Designing a minibinder against a bacterial integron gene cassette protein

The target is a bacterial integron gene cassette protein, or possibly one domain of it.

Target sequence: MPSSTQHAAHALPMLLDATKGSIQLGNLPILIGPTLTRDEARVAFATLMHGERDVGTGYVWLSLHQLSLGGAPAGISLCFHGQQLDMVTMGVNLPGATLEDGWPTQAAIDAEVAFMRRTLGAALGRKLAGGHARFDWGEAWARFDPKGFMASSGIRYAPRP

Starting binder: MSFRDWVENSDDGQNPKGFARYFAREMFEELSEEYPDLSKEEIYLIVKMEMRPIVFDILFEER

A model of the two together, with the target as the first chain:
């Protein structure tokens, strides 16, 4: 008989590496990291992509779904400048999050921010004091973004010499 | 009407909550049609991830 766990088995866990700021998606052979190119990402993650947004300034966003982070359903967006990965933004759906007219309440946003601070902090071995932490490879954040009225979480890579 | 025109010329565009709800509703409907096999929760997650580029690139970041 079919099992509801078939749908959960399609979500790939995200595993962050504190040393390099790389992200492993399940057992896929290509890591997300500063050397990942946009063309490689399109090929490697094609079955996970739900969108691509070219903003006309040399920046292109590739958005992936069917992921999990810290046990929660998750998505990410990869921001490329040309072929170079600049940042990875992340979002999760928490159980019981209240929506008002299709968008989360402030309380739901605060809960996502708190979850992301704990989850990224644990994965990266660093407390996100004030919602931010610096590393040799770049930085990580998890904060409320009042300009977009949303939780904002992710990592950004330092410029390469 | 373009998104930039809406932001610059409407009271709702000057309100972060209002503009988020506006684009979230539009995208949710569009994505639900494009991916009819996804649950509402999965569609909502995609909407959240698509909103980040809009906020970063169009409204609040000069490049």

All structures and outcomes here come from computation, not from experiment.

1. It seems that A24S, placed in the starting design, is inconsequential for predicted binding. Serine in the binder's second helix rests against target W103 just as alanine does, so either small side chain appears to fit. The starting design remains the reference, the best design so far, on which each new swap is made.

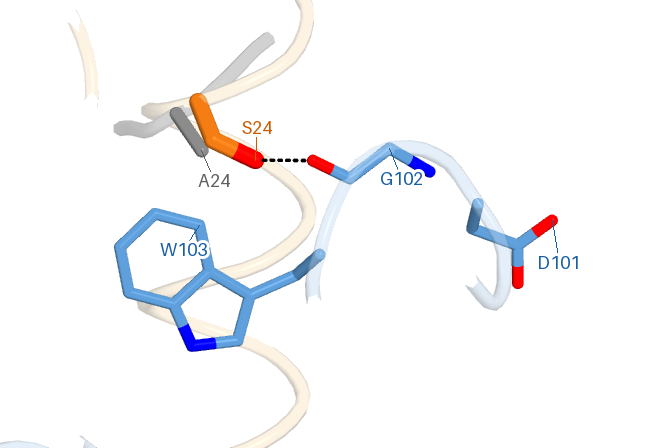
A24S beside target D101, G102 and W103, with the old side chain in gray, the new one in orange and target residues in blue. Dashes in these pictures mark polar contacts in a single prediction; the discussion ignores those that don't recur across predictions.

2. G18R is predicted to strengthen binding to the target. Neither residue makes steady contact with it, although binder L59 now leans on target K147. The contacts at position 18 do not explain the gain, but replacing a flexible glycine may steady the second helix. G18R joins the reference.

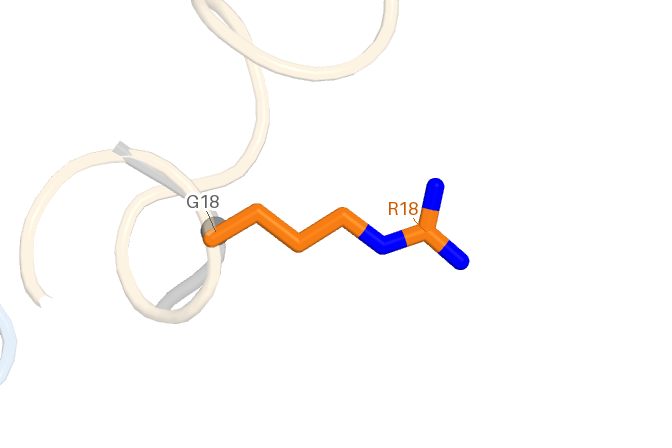
G18R, with no target residue close enough to be drawn.

3. Predicted binding verdict for A24L, D57W and E62R together: greatly worsened. No reliable binding arrangement emerges. In the reference, binder A24 touches target W103, binder D57 touches target V55, and binder E62 has no steady partner. Larger side chains might crowd the first two sites, but the swaps cannot be judged separately. None is kept.

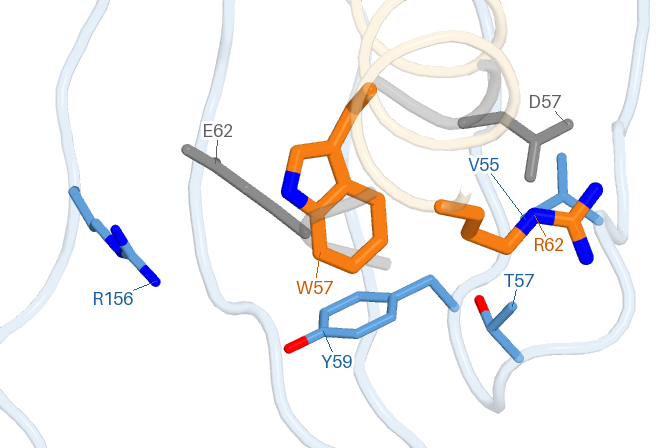
D57W and E62R near target V55, T57, Y59 and R156.

4. With R21K, R25A and E50D installed, the design is expected to prove a far inferior binder, and its placement becomes uncertain. In the reference, binder R21 and R25 form salt bridges with target E100 and D101, respectively, while binder E50 hydrogen-bonds to target S63. Even swaps that preserve charge change reach and geometry, so all three links may suffer. The reference stands.

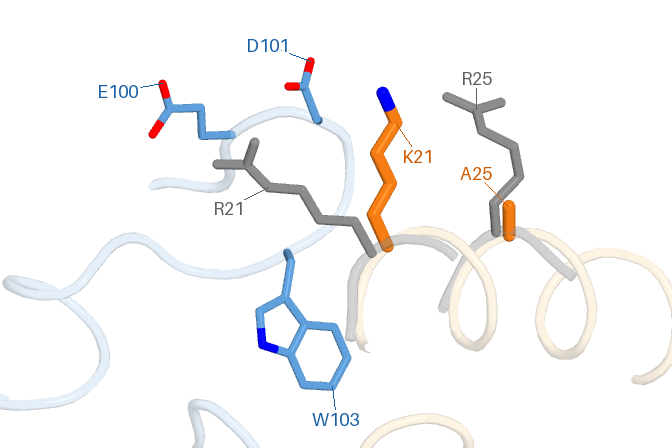
R21K and R25A near target E100, D101 and W103.

5. After L45F, the binder is predicted to hold the target much more loosely than the reference does. The model cannot place it with confidence. Binder L45, in the third helix, nestles against target A74, V92 and N93, and a rigid aromatic ring is probably too bulky there. Leucine stays.

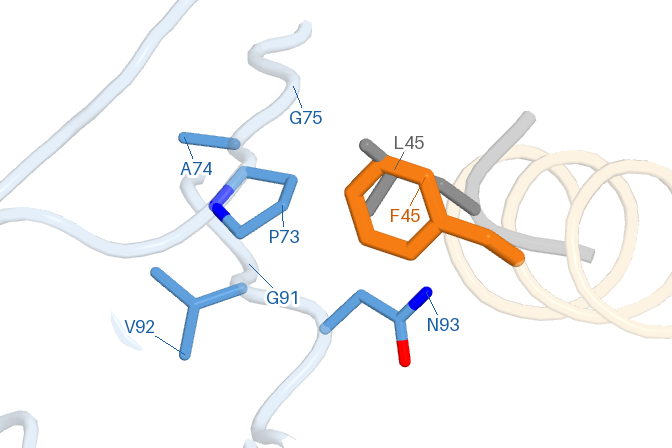
L45F among target P73, A74, G75, G91, V92 and N93.

6. The R63K variant shows poorer predicted binding. Arginine at the binder's tail lies against target Y59 and forms a salt bridge with target D86. Lysine loses both while remaining near the like charge of target R156, so positive charge alone seems insufficient. The swap is dropped.

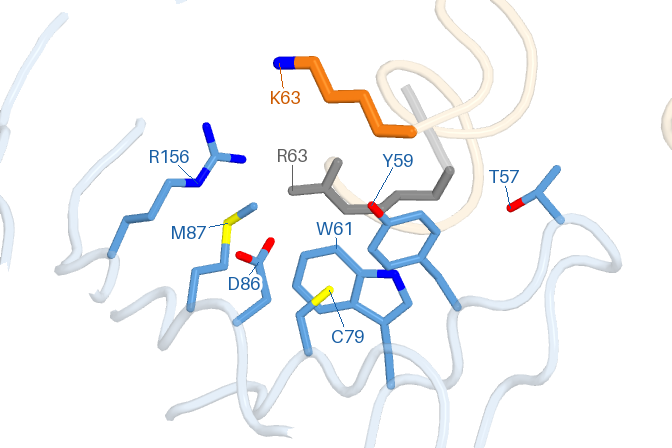
R63K near target Y59, D86, M87 and R156.

7. It seems that combining A24F, M49W and R52S is very unfavorable to predicted binding, with no dependable model of the complex. In the reference, binder A24 meets target W103, binder M49 lies on the target's strands around G75 and M90, and binder R52 pairs with target D145. Added bulk or the missing arginine could each be responsible. All three are discarded.

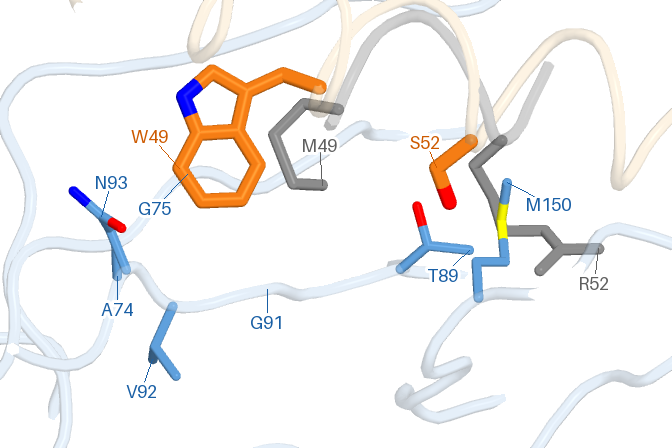
M49W and R52S near target G75, T89, G91 and M150.

8. R63E is predicted to weaken binding to the target. Glutamate removes the potential repulsion from target R156, but makes no steady contact at all. As with lysine, the links to target Y59 and D86 vanish, suggesting that arginine's broad, charged tip is worth that repulsion. R63 stays.

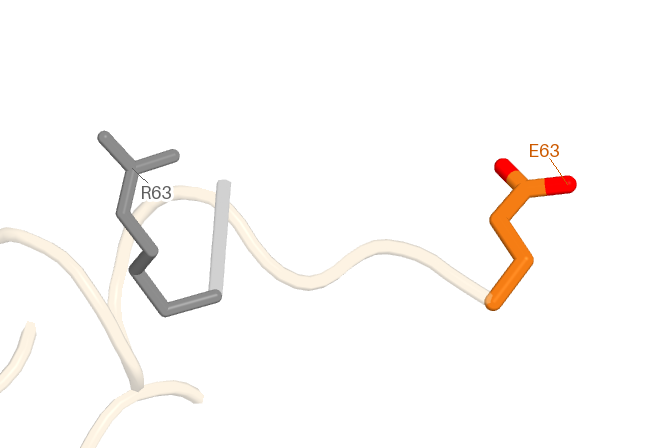
R63E, with the old binder laid onto the new pose and no target residue close enough to be drawn.

9. Predicted binding verdict for E41S: worsened. The hydrogen bond to target N93 uses the binder's backbone and survives, so the local contact does not explain the decline. Farther away, binder R21 loses its bond to the backbone of target E100, and binder L59 leaves target K147. The reference is unchanged.

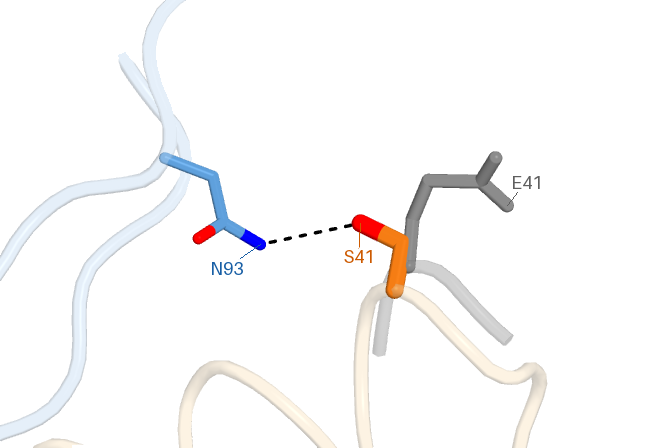
E41S beside target N93.

10. With P16K, F56V and F60Y installed, the design is expected to prove a much inferior binder, lacking a trustworthy position on the target. In the reference, binder P16 grazes the target's P146–F149 stretch, binder F56 rests on target W61 and M87, and binder F60 has no steady contact. The loss cannot be assigned to one swap, and none is retained.

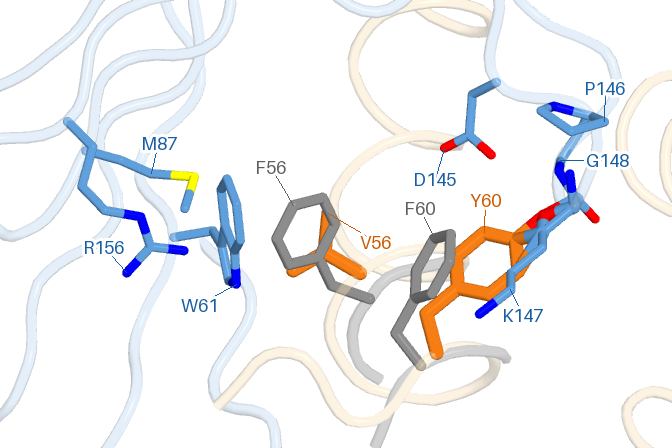
F60Y and F56V near target W61, M87, K147 and R156.

11. After M49N, the binder is predicted to hold the target more tightly than the reference does. Asparagine gives up methionine's packing on target T89 and M90, but hydrogen-bonds to target H50 and the backbone of target L64 and I76. Its amide seems well suited to these polar groups. The binder also shifts: its D57 gains a salt bridge with target R53, while its R52 loses one with target D145. M49N enters the reference.

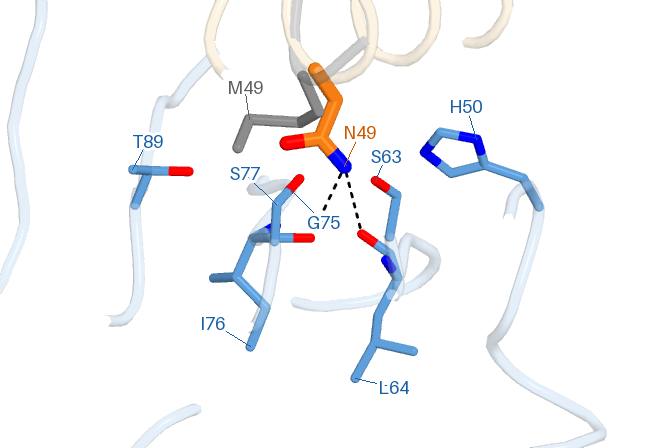
M49N among target H50, S63, L64, G75, I76 and S77.

12. The P16D variant shows much poorer predicted binding. Proline lightly brushes target P146, K147 and F149, whereas aspartate brushes only P146. Such faint contacts hardly explain so large a drop; proline's rigidity may help position the binder's second helix. P16 is kept.

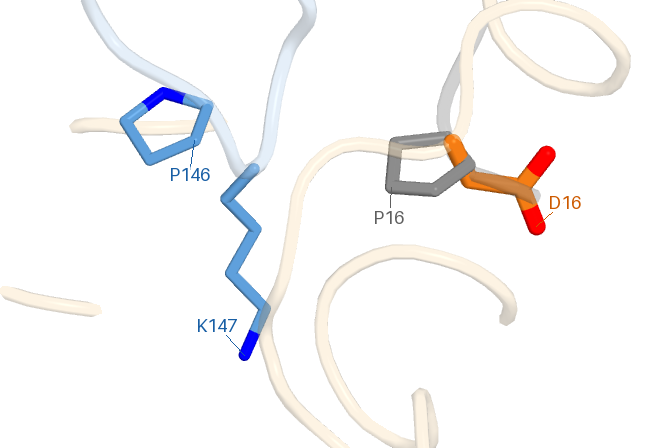
P16D beside target P146 and K147.

13. It seems that M51V is strongly unfavorable to predicted binding. Binder M51 spans target W103 and M150, but the shorter valine reaches only M150. Binder R21 also loses its hold on target E100, suggesting that methionine's reach helps seat this whole side of the interface. Methionine remains.

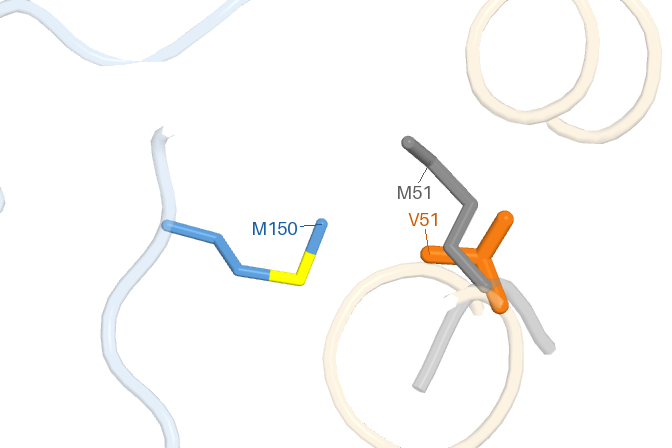
M51V beside target M150, with the old binder laid onto the new pose.

14. Together, Y44A, L45F and E50R are predicted to weaken binding greatly, leaving the binder's location in doubt. In the reference, binder Y44 covers target N93, L99, W103 and P104, binder L45 sits beside target V92, and binder E50 hydrogen-bonds to target H50. L45F alone had a similar effect in step 5, so we learn little about the other swaps. All are rejected.

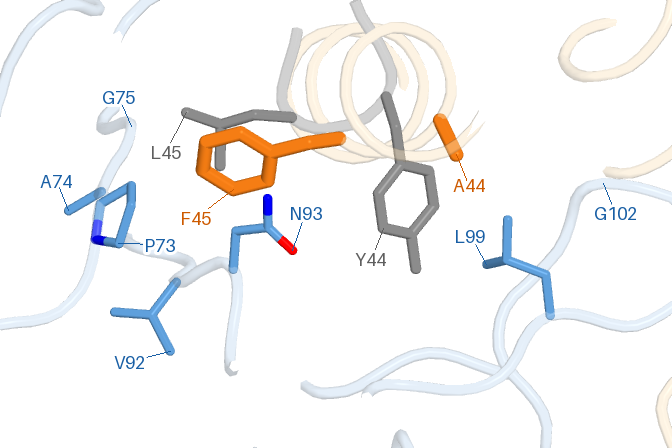
L45F and Y44A near target P73, A74, V92, N93 and L99.

15. Predicted binding verdict for A20L: sharply worsened. Alanine sits against target W103, while leucine loses that contact and only skims target K147. Binder K17 also leaves target F149, and binder R21 loses contacts with target E100. The larger side chain probably pushes the second helix out of place, so A20 stays.

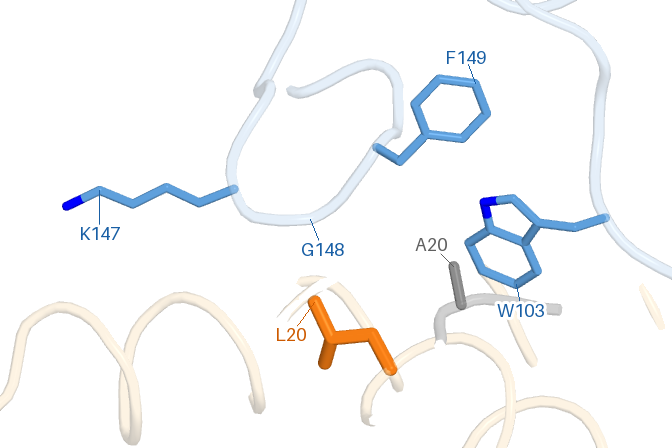
A20L near target W103, K147, G148 and F149.

16. With P53N, V55H and F56I installed, the design is expected to prove a superior binder. Binder N53 keeps proline's contact with target W61 and adds hydrogen bonds to target S77 and T89. Where valine made only glancing contact, binder H55 hydrogen-bonds to target D145 and lies against K147, G148 and M150. Binder I56 retains target W61 and M87 but loses T89 and W141. Elsewhere, binder E50 gains a salt bridge with target R53, and binder N49 lets go of target H50. The new polar bonds plausibly help, and removing proline may relax the helix, but no swap is isolated. All three are carried forward.

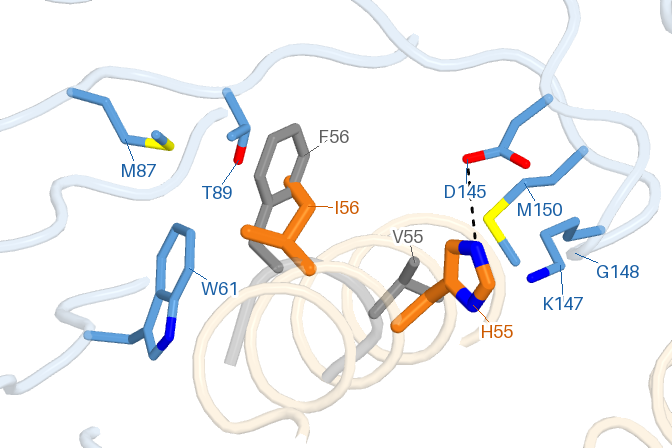
F56I and V55H near target W61, M87, D145, K147 and M150.

The best design overall carries G18R, M49N, P53N, V55H and F56I. Its predicted binding is far better than the starting design's, and its interface is modelled with confidence.

Final binder: MSFRDWVENSDDGQNPKRFARYFAREMFEELSEEYPDLSKEEIYLIVKNEMRNIHIDILFEER

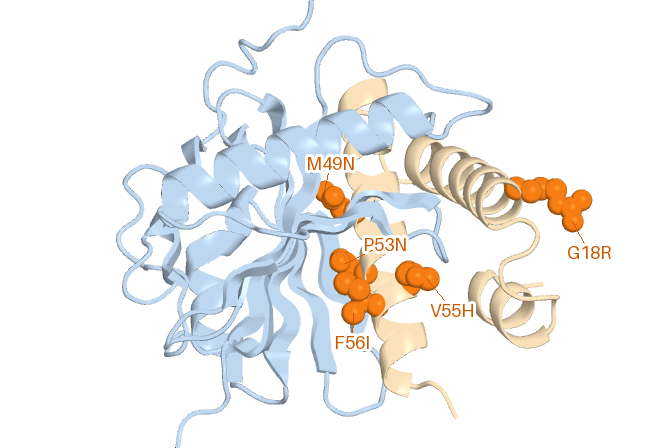
The final complex, with the target in pale blue, the binder in pale orange and side chains that differ from the start as orange spheres.

The predictions favor a close fit around target W103: alanine at binder position 20, alanine or serine at 24, and a long methionine at 51. Nearby, binder Y44 and L45 pack around target N93, while binder R21 pairs with target E100 and D101, and binder K48, never varied, pairs with target E112.

Along the target's strands and the adjoining loop, the models favor polar partners. These include asparagine at binder position 49, although its contacts do not persist in the final model, and N53 and H55, supported only as a set with I56. Binder E50 and D57 complement target R53. The predictions also prefer P16, R18, E41 and R63 to the alternatives tried. They argue against added bulk at 20 or 45, a shorter side chain at 51, and assuming that lysine can stand in for arginine.